# A minibinder for a Bacillus Immunity 22 protein, change by change

The target was an Immunity 22 family protein from *Bacillus*, or possibly one domain of it.

Target sequence: MKNDVSLWLGCFSDFDELETYTEIKYNEDGDSIPSIFEKDFKLGYYDRDLVEKDWIPDAEDDIEKLLVDFSYDNQLIQQYNNIKLKSKYNTIILIYNYDYN

The site combined an exposed β-strand, hydrophobic side chains around it and a neighboring surface rich in acids. The binder had 70 residues, arranged as a strand, two helices and a loop leading to a second strand.

Starting binder: KKIRFLLITVQPYMSNKQLELLRKLLNEQGGDRDARAAAKAAIEEVEEEEEEEEEQQQQVVRINEFIVDI

Structure prediction before any mutation:
């Protein structure tokens, strides 16, 4: 399995919108029902235990500020530090060990 | 309603030890920033103990913009 990290930056109105977008439900047999996020991006297989997400009230255009306090923020910031954002974002979704294509 | 996402992928940045620790910490999560701060501190302690096992890896960065309905 590869060690890749995939990062989504977006804009949602509030934390509840993010939670609804990423919510994974289960049917009576225990099978998962894909989230809207999984359907929109056609994620296929990924480790649902290796996901971090957050919503912040003030959108930022500084990737360092967007990534602060995630579990591997120093390592992630070093990898993304040369990227200049053209917009402000308030929503962060990280999937570790996943290479989105 | 349309939402714009910026997707950035980076390869490769996690050892198997890092991923296993992260999985354990996220499964124990309280879901708030304080829980992530505790997870971060635990990760930093483990990484300090593993300084002699550094790996050099190539970086591949891809940036794509997506627009989705919600």
């Amino acid at each position: 399995m590869k060690n890749d990290v995939s990062l989504w930056l977006g804009c949602f109105s509030d934390f509840d919108e993010l939670e609804t977008y990423t919510e994974i439900k289960y049917n009576e047999d225990g099978d998962s029902i894909p989230s809207i996020f999984e359907k929109d991006f056609k994620l296929g297989y990924y480790d649902r235990d290796l996901v971090e997400k957050d919503w912040i009230p003030d959108a930022e255009d500084d990737i360092e500020k967007l990534l602060v306090d995630f579990s591997y923020d120093n390592q992630l910031i070093q990898q993304y530090n040369n990227i200049k954002l053209k917009s402000k974002y308030n929503t962060i979704i990280l999937i570790y060990n996943y290479d989105y294509n | 309603k349309k939402i714009r996402f910026l997707l950035i992928t980076v390869q490769p940045y996690m050892s198997n030890k890092q991923l296993e620790l992260l999985r354990k910490l996220l499964n124990e999560q309280g879901g708030d920033r304080d829980a992530r701060a505790a997870a971060k501190a635990a990760i930093e302690e483990v990484e300090e103990e593993e300084e002699e096992e550094e790996e050099q890896q190539q970086q591949v960065v891809r940036i794509n913009e997506f627009i989705v309905d919600i």

The binder's first strand paired with the target between Asn3 and Leu9, while its helices covered target Tyr72 and the acidic surface. All structures and binding effects here were predicted from computer-generated interfaces, and none was measured. Each variant altered the binder and was compared with the best design so far.

## The paired strand and the long loop

V10I/Q11K, in the first strand, came out level with the starting design in the prediction. Binder Ile10 kept valine's backbone pairing with target Val5 and its contacts with Gln79 and Tyr80. Binder Lys11 added a salt bridge to target Asp4, but exposed charge pairs compete with water and may bring little net benefit.

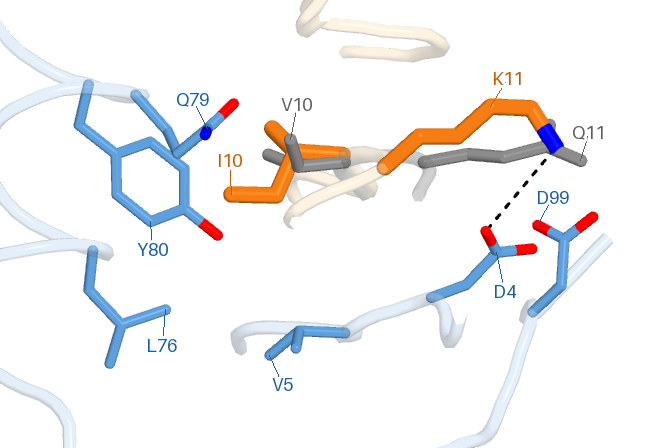
V10I/Q11K near target Asp4, Val5, Gln79 and Tyr80, with old side chains in gray, new ones in orange and target residues in blue. Only one of the repeated predictions is pictured each time, with dashes for its possible hydrogen bonds; the description keeps to bonds found in a majority of the models.

Q59N, in the loop before the second strand, also made no real difference to the prediction. The shorter amide stayed against target Gln79 and gained a hydrogen bond to it, apparently worth little in a probably flexible loop.

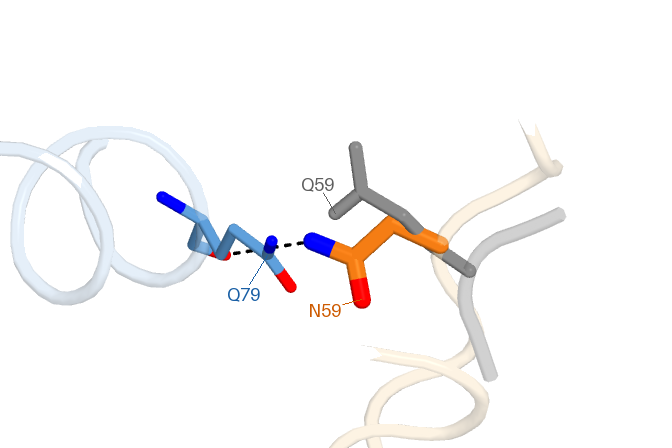
Q59N beside target Gln79.

With P12I, in the first strand, the variant came out ahead in the prediction and became the best design so far. Proline, which lacks a backbone NH, had only grazed target Asn3 and Asp4. Isoleucine formed a backbone hydrogen bond with Asn3 and settled among target Val5, Tyr72, Gln75, Leu76 and Tyr96. A strand-friendly hydrophobic residue probably helped both by extending the pairing and by filling this pocket.

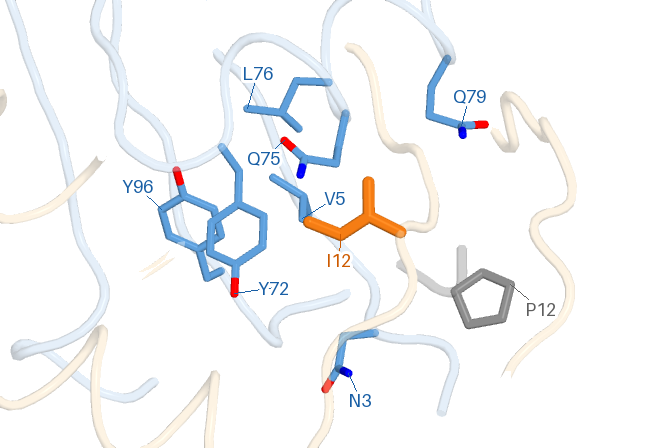
P12I among target Asn3, Val5, Tyr72, Gln75, Leu76 and Tyr96, with the old binder overlaid on the new pose.

## The helices and the paired strand

R36Y/I43R, in the second helix, ended roughly even in the prediction. Binder Arg36 had formed a salt bridge with target Asp54, whereas tyrosine only brushed Glu52, Asp69 and Ser71. Binder Arg43 kept isoleucine's contact with target Tyr72 and hydrogen-bonded to the Ser71 backbone. Either the bridge mattered little or new contacts offset its loss.

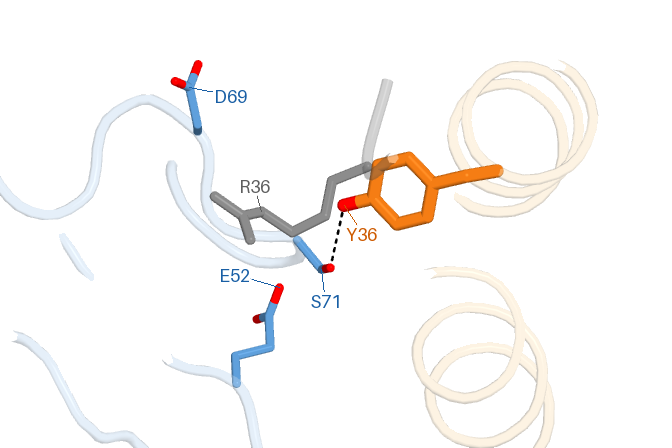
R36Y near target Glu52, Asp69 and Ser71, with the old binder overlaid on the new pose.

The prediction was similarly unmoved by R33N, in the same helix. Arginine's salt bridge to target Asp54 disappeared, and the short, neutral asparagine found no lasting partner. That bridge seemed dispensable, perhaps because binder Arg36 also reached Asp54.

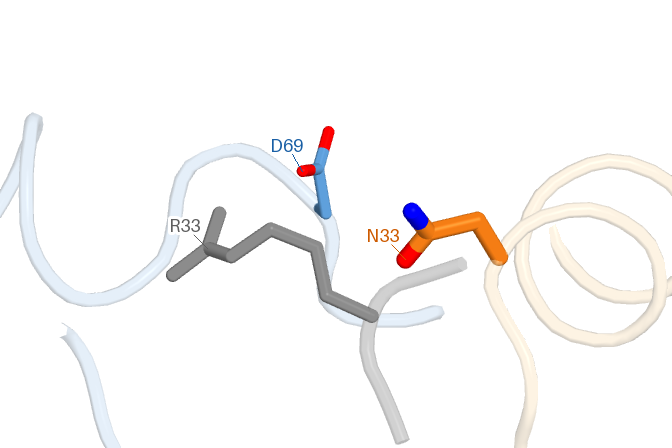
R33N near target Asp69, with the old binder overlaid on the new pose.

L6A/Q11M, in the first strand, fell behind in the prediction. Binder Leu6 had paired with target Leu9 and rested against Leu9 and Tyr89, while binder Gln11 had hydrogen-bonded to target Asp4. The variant could not be placed reliably on the target, so its contacts were unknown. Shrinking a hydrophobic anchor and removing a polar partner were both plausible causes.

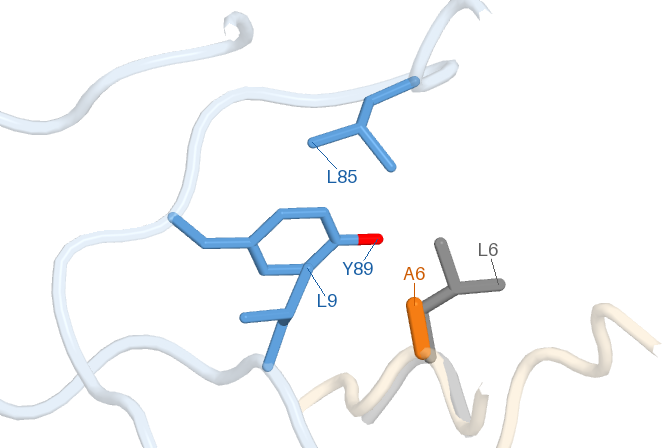
L6A near target Leu9, Leu85 and Tyr89.

L22Q, in the first helix, moved ahead in the prediction and was carried forward. Glutamine preserved leucine's contacts with target Leu50, Tyr72 and Tyr96 and added hydrogen bonds to Glu52 and Tyr72. This spot mixed hydrophobic surface with polar groups, and an amide on a short carbon chain could probably satisfy both.

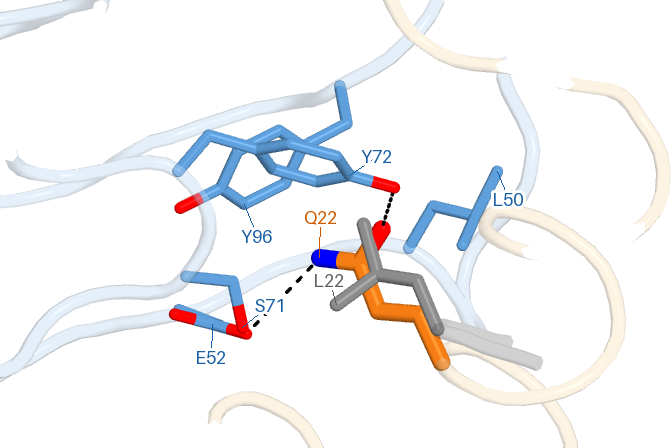
L22Q among target Leu50, Glu52, Ser71, Tyr72 and Tyr96.

## Both strands and the helical face

V10T/N64R, one change in each strand, came out far ahead in the prediction, and both changes were kept. Threonine, branched like valine, retained the pairing with target Val5 and the contacts with Gln79 and Tyr80, and added a hydrogen bond to Gln79, though this came and went in later models. Binder Asn64 had lacked a steady partner, but the longer arginine reached the backbone of target Tyr100 and Asn101. Binder Gln57 and Gln58 also gained hydrogen bonds to target Gln79. Neither change was tested alone, so the credit belonged to the pair.

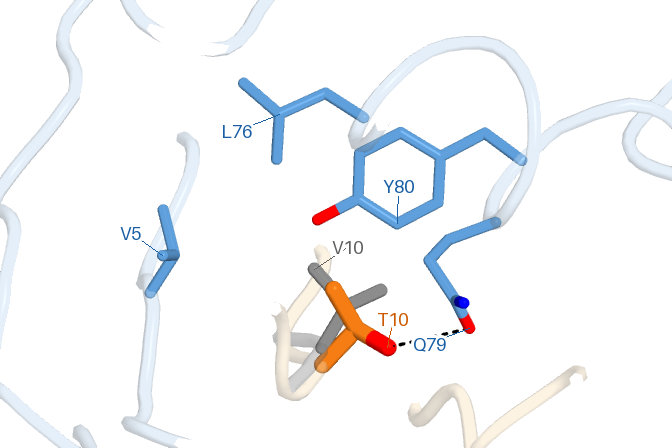
V10T beside target Val5, Leu76, Gln79 and Tyr80.

N27F/R33T, one change in each helix, landed behind in the prediction. Binder Phe27 touched target Asp49 as asparagine had, while Thr33 lost arginine's links to target Asp54 and the Trp55 backbone. Since Arg33 had been replaceable earlier, a nonpolar ring beside an acid was a reasonable suspect, though threonine's poor fit in helices could also have mattered.

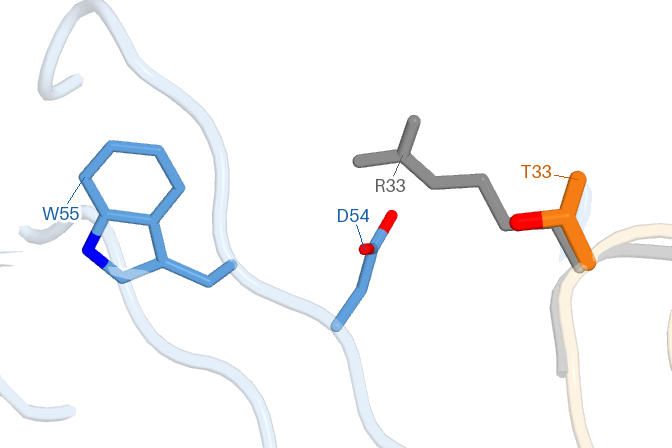
R33T near target Asp54 and Trp55.

The prediction put Y13M/R36K, in the first strand and second helix, far behind. Methionine kept tyrosine's contact with target Met1 and its backbone bond to Gln75, and also touched Lys2. Lysine preserved the salt bridge to target Asp54 but lost arginine's bond to the Lys53 backbone. Elsewhere, binder Ile8 lost a hydrogen bond to target Tyr80. These modest differences did not readily explain so large a drop.

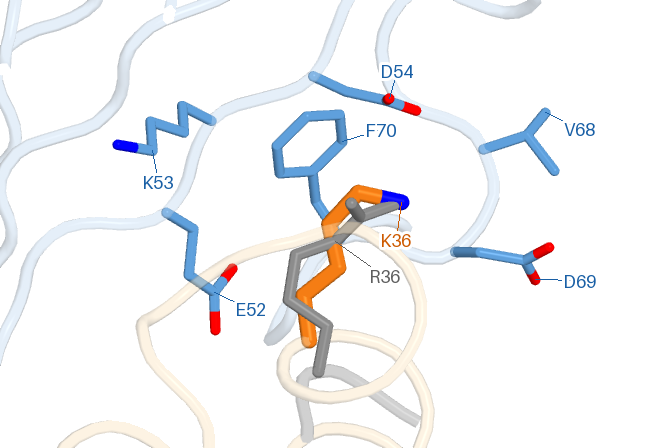
R36K near target Glu52, Lys53, Asp54 and Phe70.

I43L/Q57H, in the second helix and the following loop, finished behind in the prediction. Leucine kept isoleucine's contact with target Tyr72 but lost Ser71. Histidine gave up glutamine's backbone bond to target Gln79 and hardly reached Lys2. Binder Gln22 also lost its bond to target Glu52, so the cost may have been spread over several places.

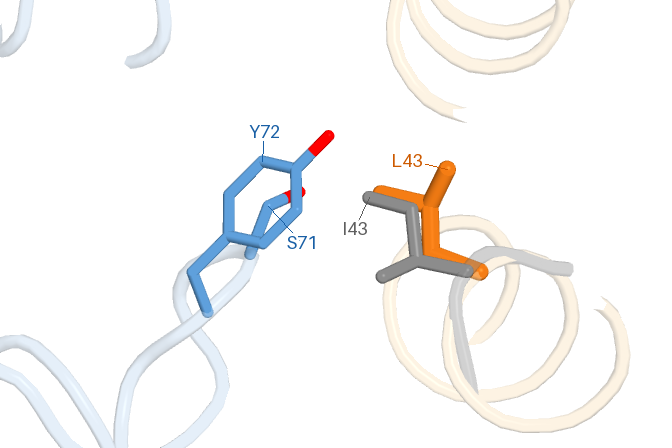
I43L beside target Ser71 and Tyr72.

I8L/Y13N, both in the first strand, pulled ahead in the prediction and became the best design so far. Leucine retained isoleucine's pairing with target Leu7 and its contacts with Leu7, Tyr80 and Ile83, while also reaching Leu9. Asparagine kept the backbone bond to target Gln75 and exchanged tyrosine's Met1 contact for a hydrogen bond to Lys2. A closer hydrophobic fit and a better polar match could each have contributed.

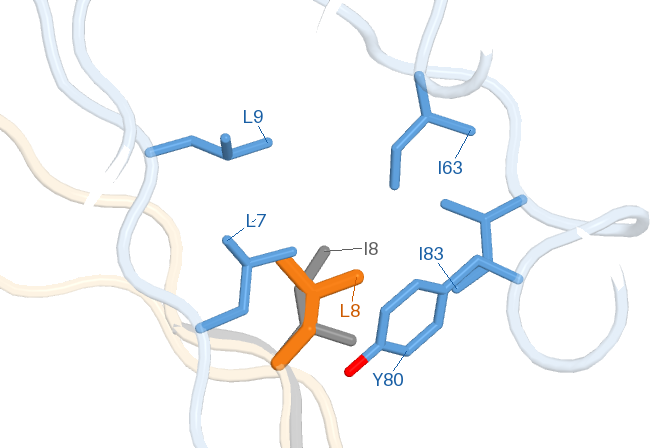
I8L among target Leu7, Leu9, Ile63, Tyr80 and Ile83.

## The acidic surface and the hydrophobic groove

N27K, in the first helix, came out neither ahead nor behind in the prediction. Lysine turned asparagine's contact with target Asp49 into a salt bridge. As with Lys11 earlier, an extra charge pair brought no clear gain, perhaps because water already satisfied the acid.

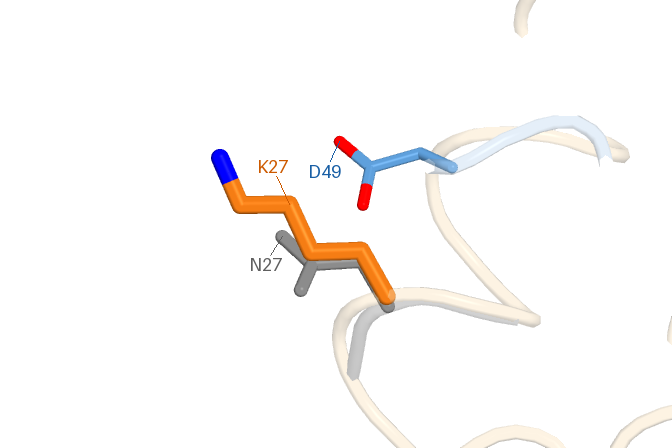
N27K beside target Asp49.

L6F/D69S, with a change in each strand, dropped behind in the prediction. Phenylalanine kept leucine's contacts with target Leu9 and Tyr89 and added Ile83 and Leu85. However, binder Phe5 and Leu8 both lost touch with target Leu9, suggesting that the ring disturbed its neighbors. Binder residue 69 stayed marginal to the interface near target Asp40, although an effect on the binder's fold could not be excluded.

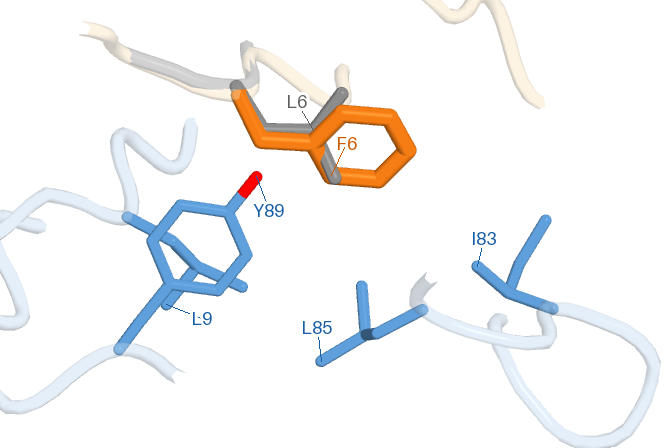
L6F among target Leu9, Ile83, Leu85 and Tyr89.

R23I/D69N, in the first helix and second strand, trailed far behind in the prediction. Isoleucine still touched target Asp49 and Leu50 but lost arginine's salt bridge to Asp47, leaving a hydrophobic group beside acids. Binder Asn69, like aspartate, scarcely met the target, and binder Met14 lost its pairing with target Met1. Losing Arg23 was the more obvious explanation, although both variants that replaced binder Asp69 had fallen behind.

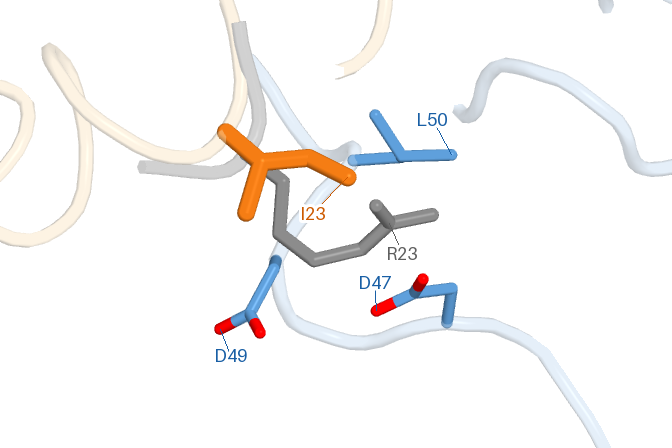
R23I near target Asp47, Asp49 and Leu50.

For L8F, in the first strand, the prediction was essentially a tie. The ring kept leucine's pairing with target Leu7 and its hydrophobic contacts, and extended to Ile63. The groove apparently had room for more bulk without rewarding it.

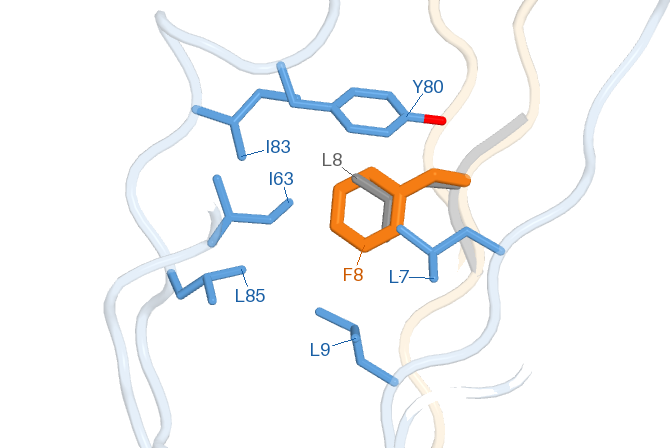
L8F among target Leu7, Leu9, Ile63, Tyr80 and Ile83.

R4Y/L26H, in the first strand and first helix, came out behind in the prediction. Tyrosine, like arginine, only skimmed target Leu9, Gly10 and Cys11. Histidine kept leucine's contact with target Glu52 and added hydrogen bonds to it and to the Asp49 backbone. Meanwhile, binder Gln57 and Gln58 lost their bonds to target Gln79, which may have outweighed these additions.

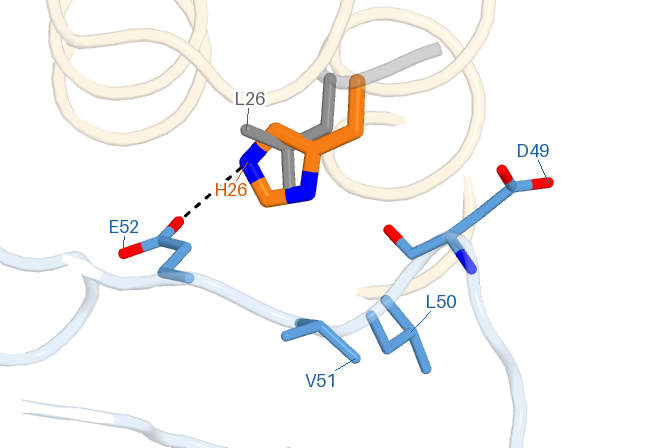
L26H near target Asp49, Leu50, Val51 and Glu52.

R36A/V60P, in the second helix and the following loop, held level in the prediction. Alanine lost arginine's bonds to target Asp54 and Lys53 but still touched Glu52 and Phe70, and its backbone bonded to Ser71. Neither valine nor proline at binder position 60 had a steady target contact. Once more, Arg36 looked replaceable.

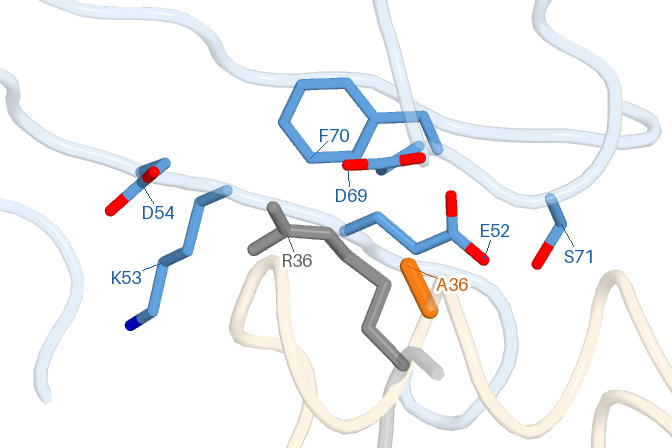
R36A near target Glu52, Asp54, Phe70 and Ser71.

N13L/R36F, in the first strand and second helix, ended far behind in the prediction. Leucine still touched target Lys2 but lost asparagine's hydrogen bond to it, along with the backbone bond to Gln75. Phenylalanine lay against target Glu52, Asp69 and Phe70 without arginine's polar links. Variants with tyrosine or alanine at binder position 36 had held level, which cast suspicion on Leu13 without isolating it.

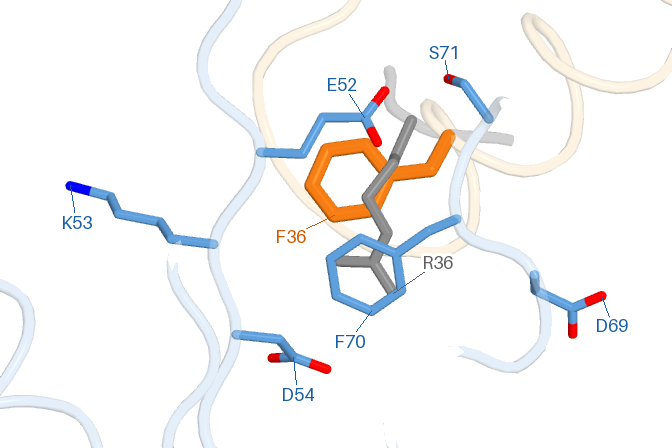
R36F near target Glu52, Asp54, Asp69 and Phe70.

## The whole interface

The best design overall carried I8L/V10T/P12I/Y13N/L22Q/N64R. It came out far ahead of the start in the prediction, with a confidently modelled interface.

Final binder: KKIRFLLLTTQINMSNKQLELQRKLLNEQGGDRDARAAAKAAIEEVEEEEEEEEEQQQQVVRIREFIVDI

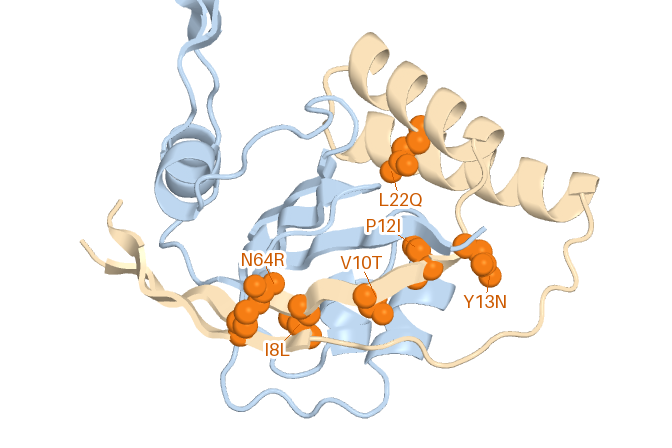
The final complex, with the target in pale blue, the binder in pale orange and side chains that differ from the start as orange spheres.

The predictions favored a binder whose backbone paired with the target from Met1 to Leu9. At binder position 12, that meant avoiding proline and offering a hydrophobic side chain such as isoleucine to target Val5, Tyr72 and Leu76. Leucines at binder positions 6 and 8 suited the groove around target Leu9, with phenylalanine also tolerated at 8. Binder Phe5 and Phe66 covered target Phe41 and nearby aromatics, but were never varied.

Polar side chains were favored where they could reach a partner while preserving the fit. The clearest case was binder Gln22, between target Glu52 and Tyr72. Binder Thr10 near target Gln79, Asn13 near Lys2 and Arg64 near the Tyr100 backbone also belonged to improved variants, though each arrived with another change. Extra salt bridges from binder positions 11 and 27 brought no clear predicted gain, and those from 33 and 36 appeared individually expendable.

On the evidence of paired changes, the predictions argued against alanine or phenylalanine at binder position 6, methionine or leucine at 13, and hydrophobic replacements at 23 and 27, where the binder faced target Asp47 and Asp49.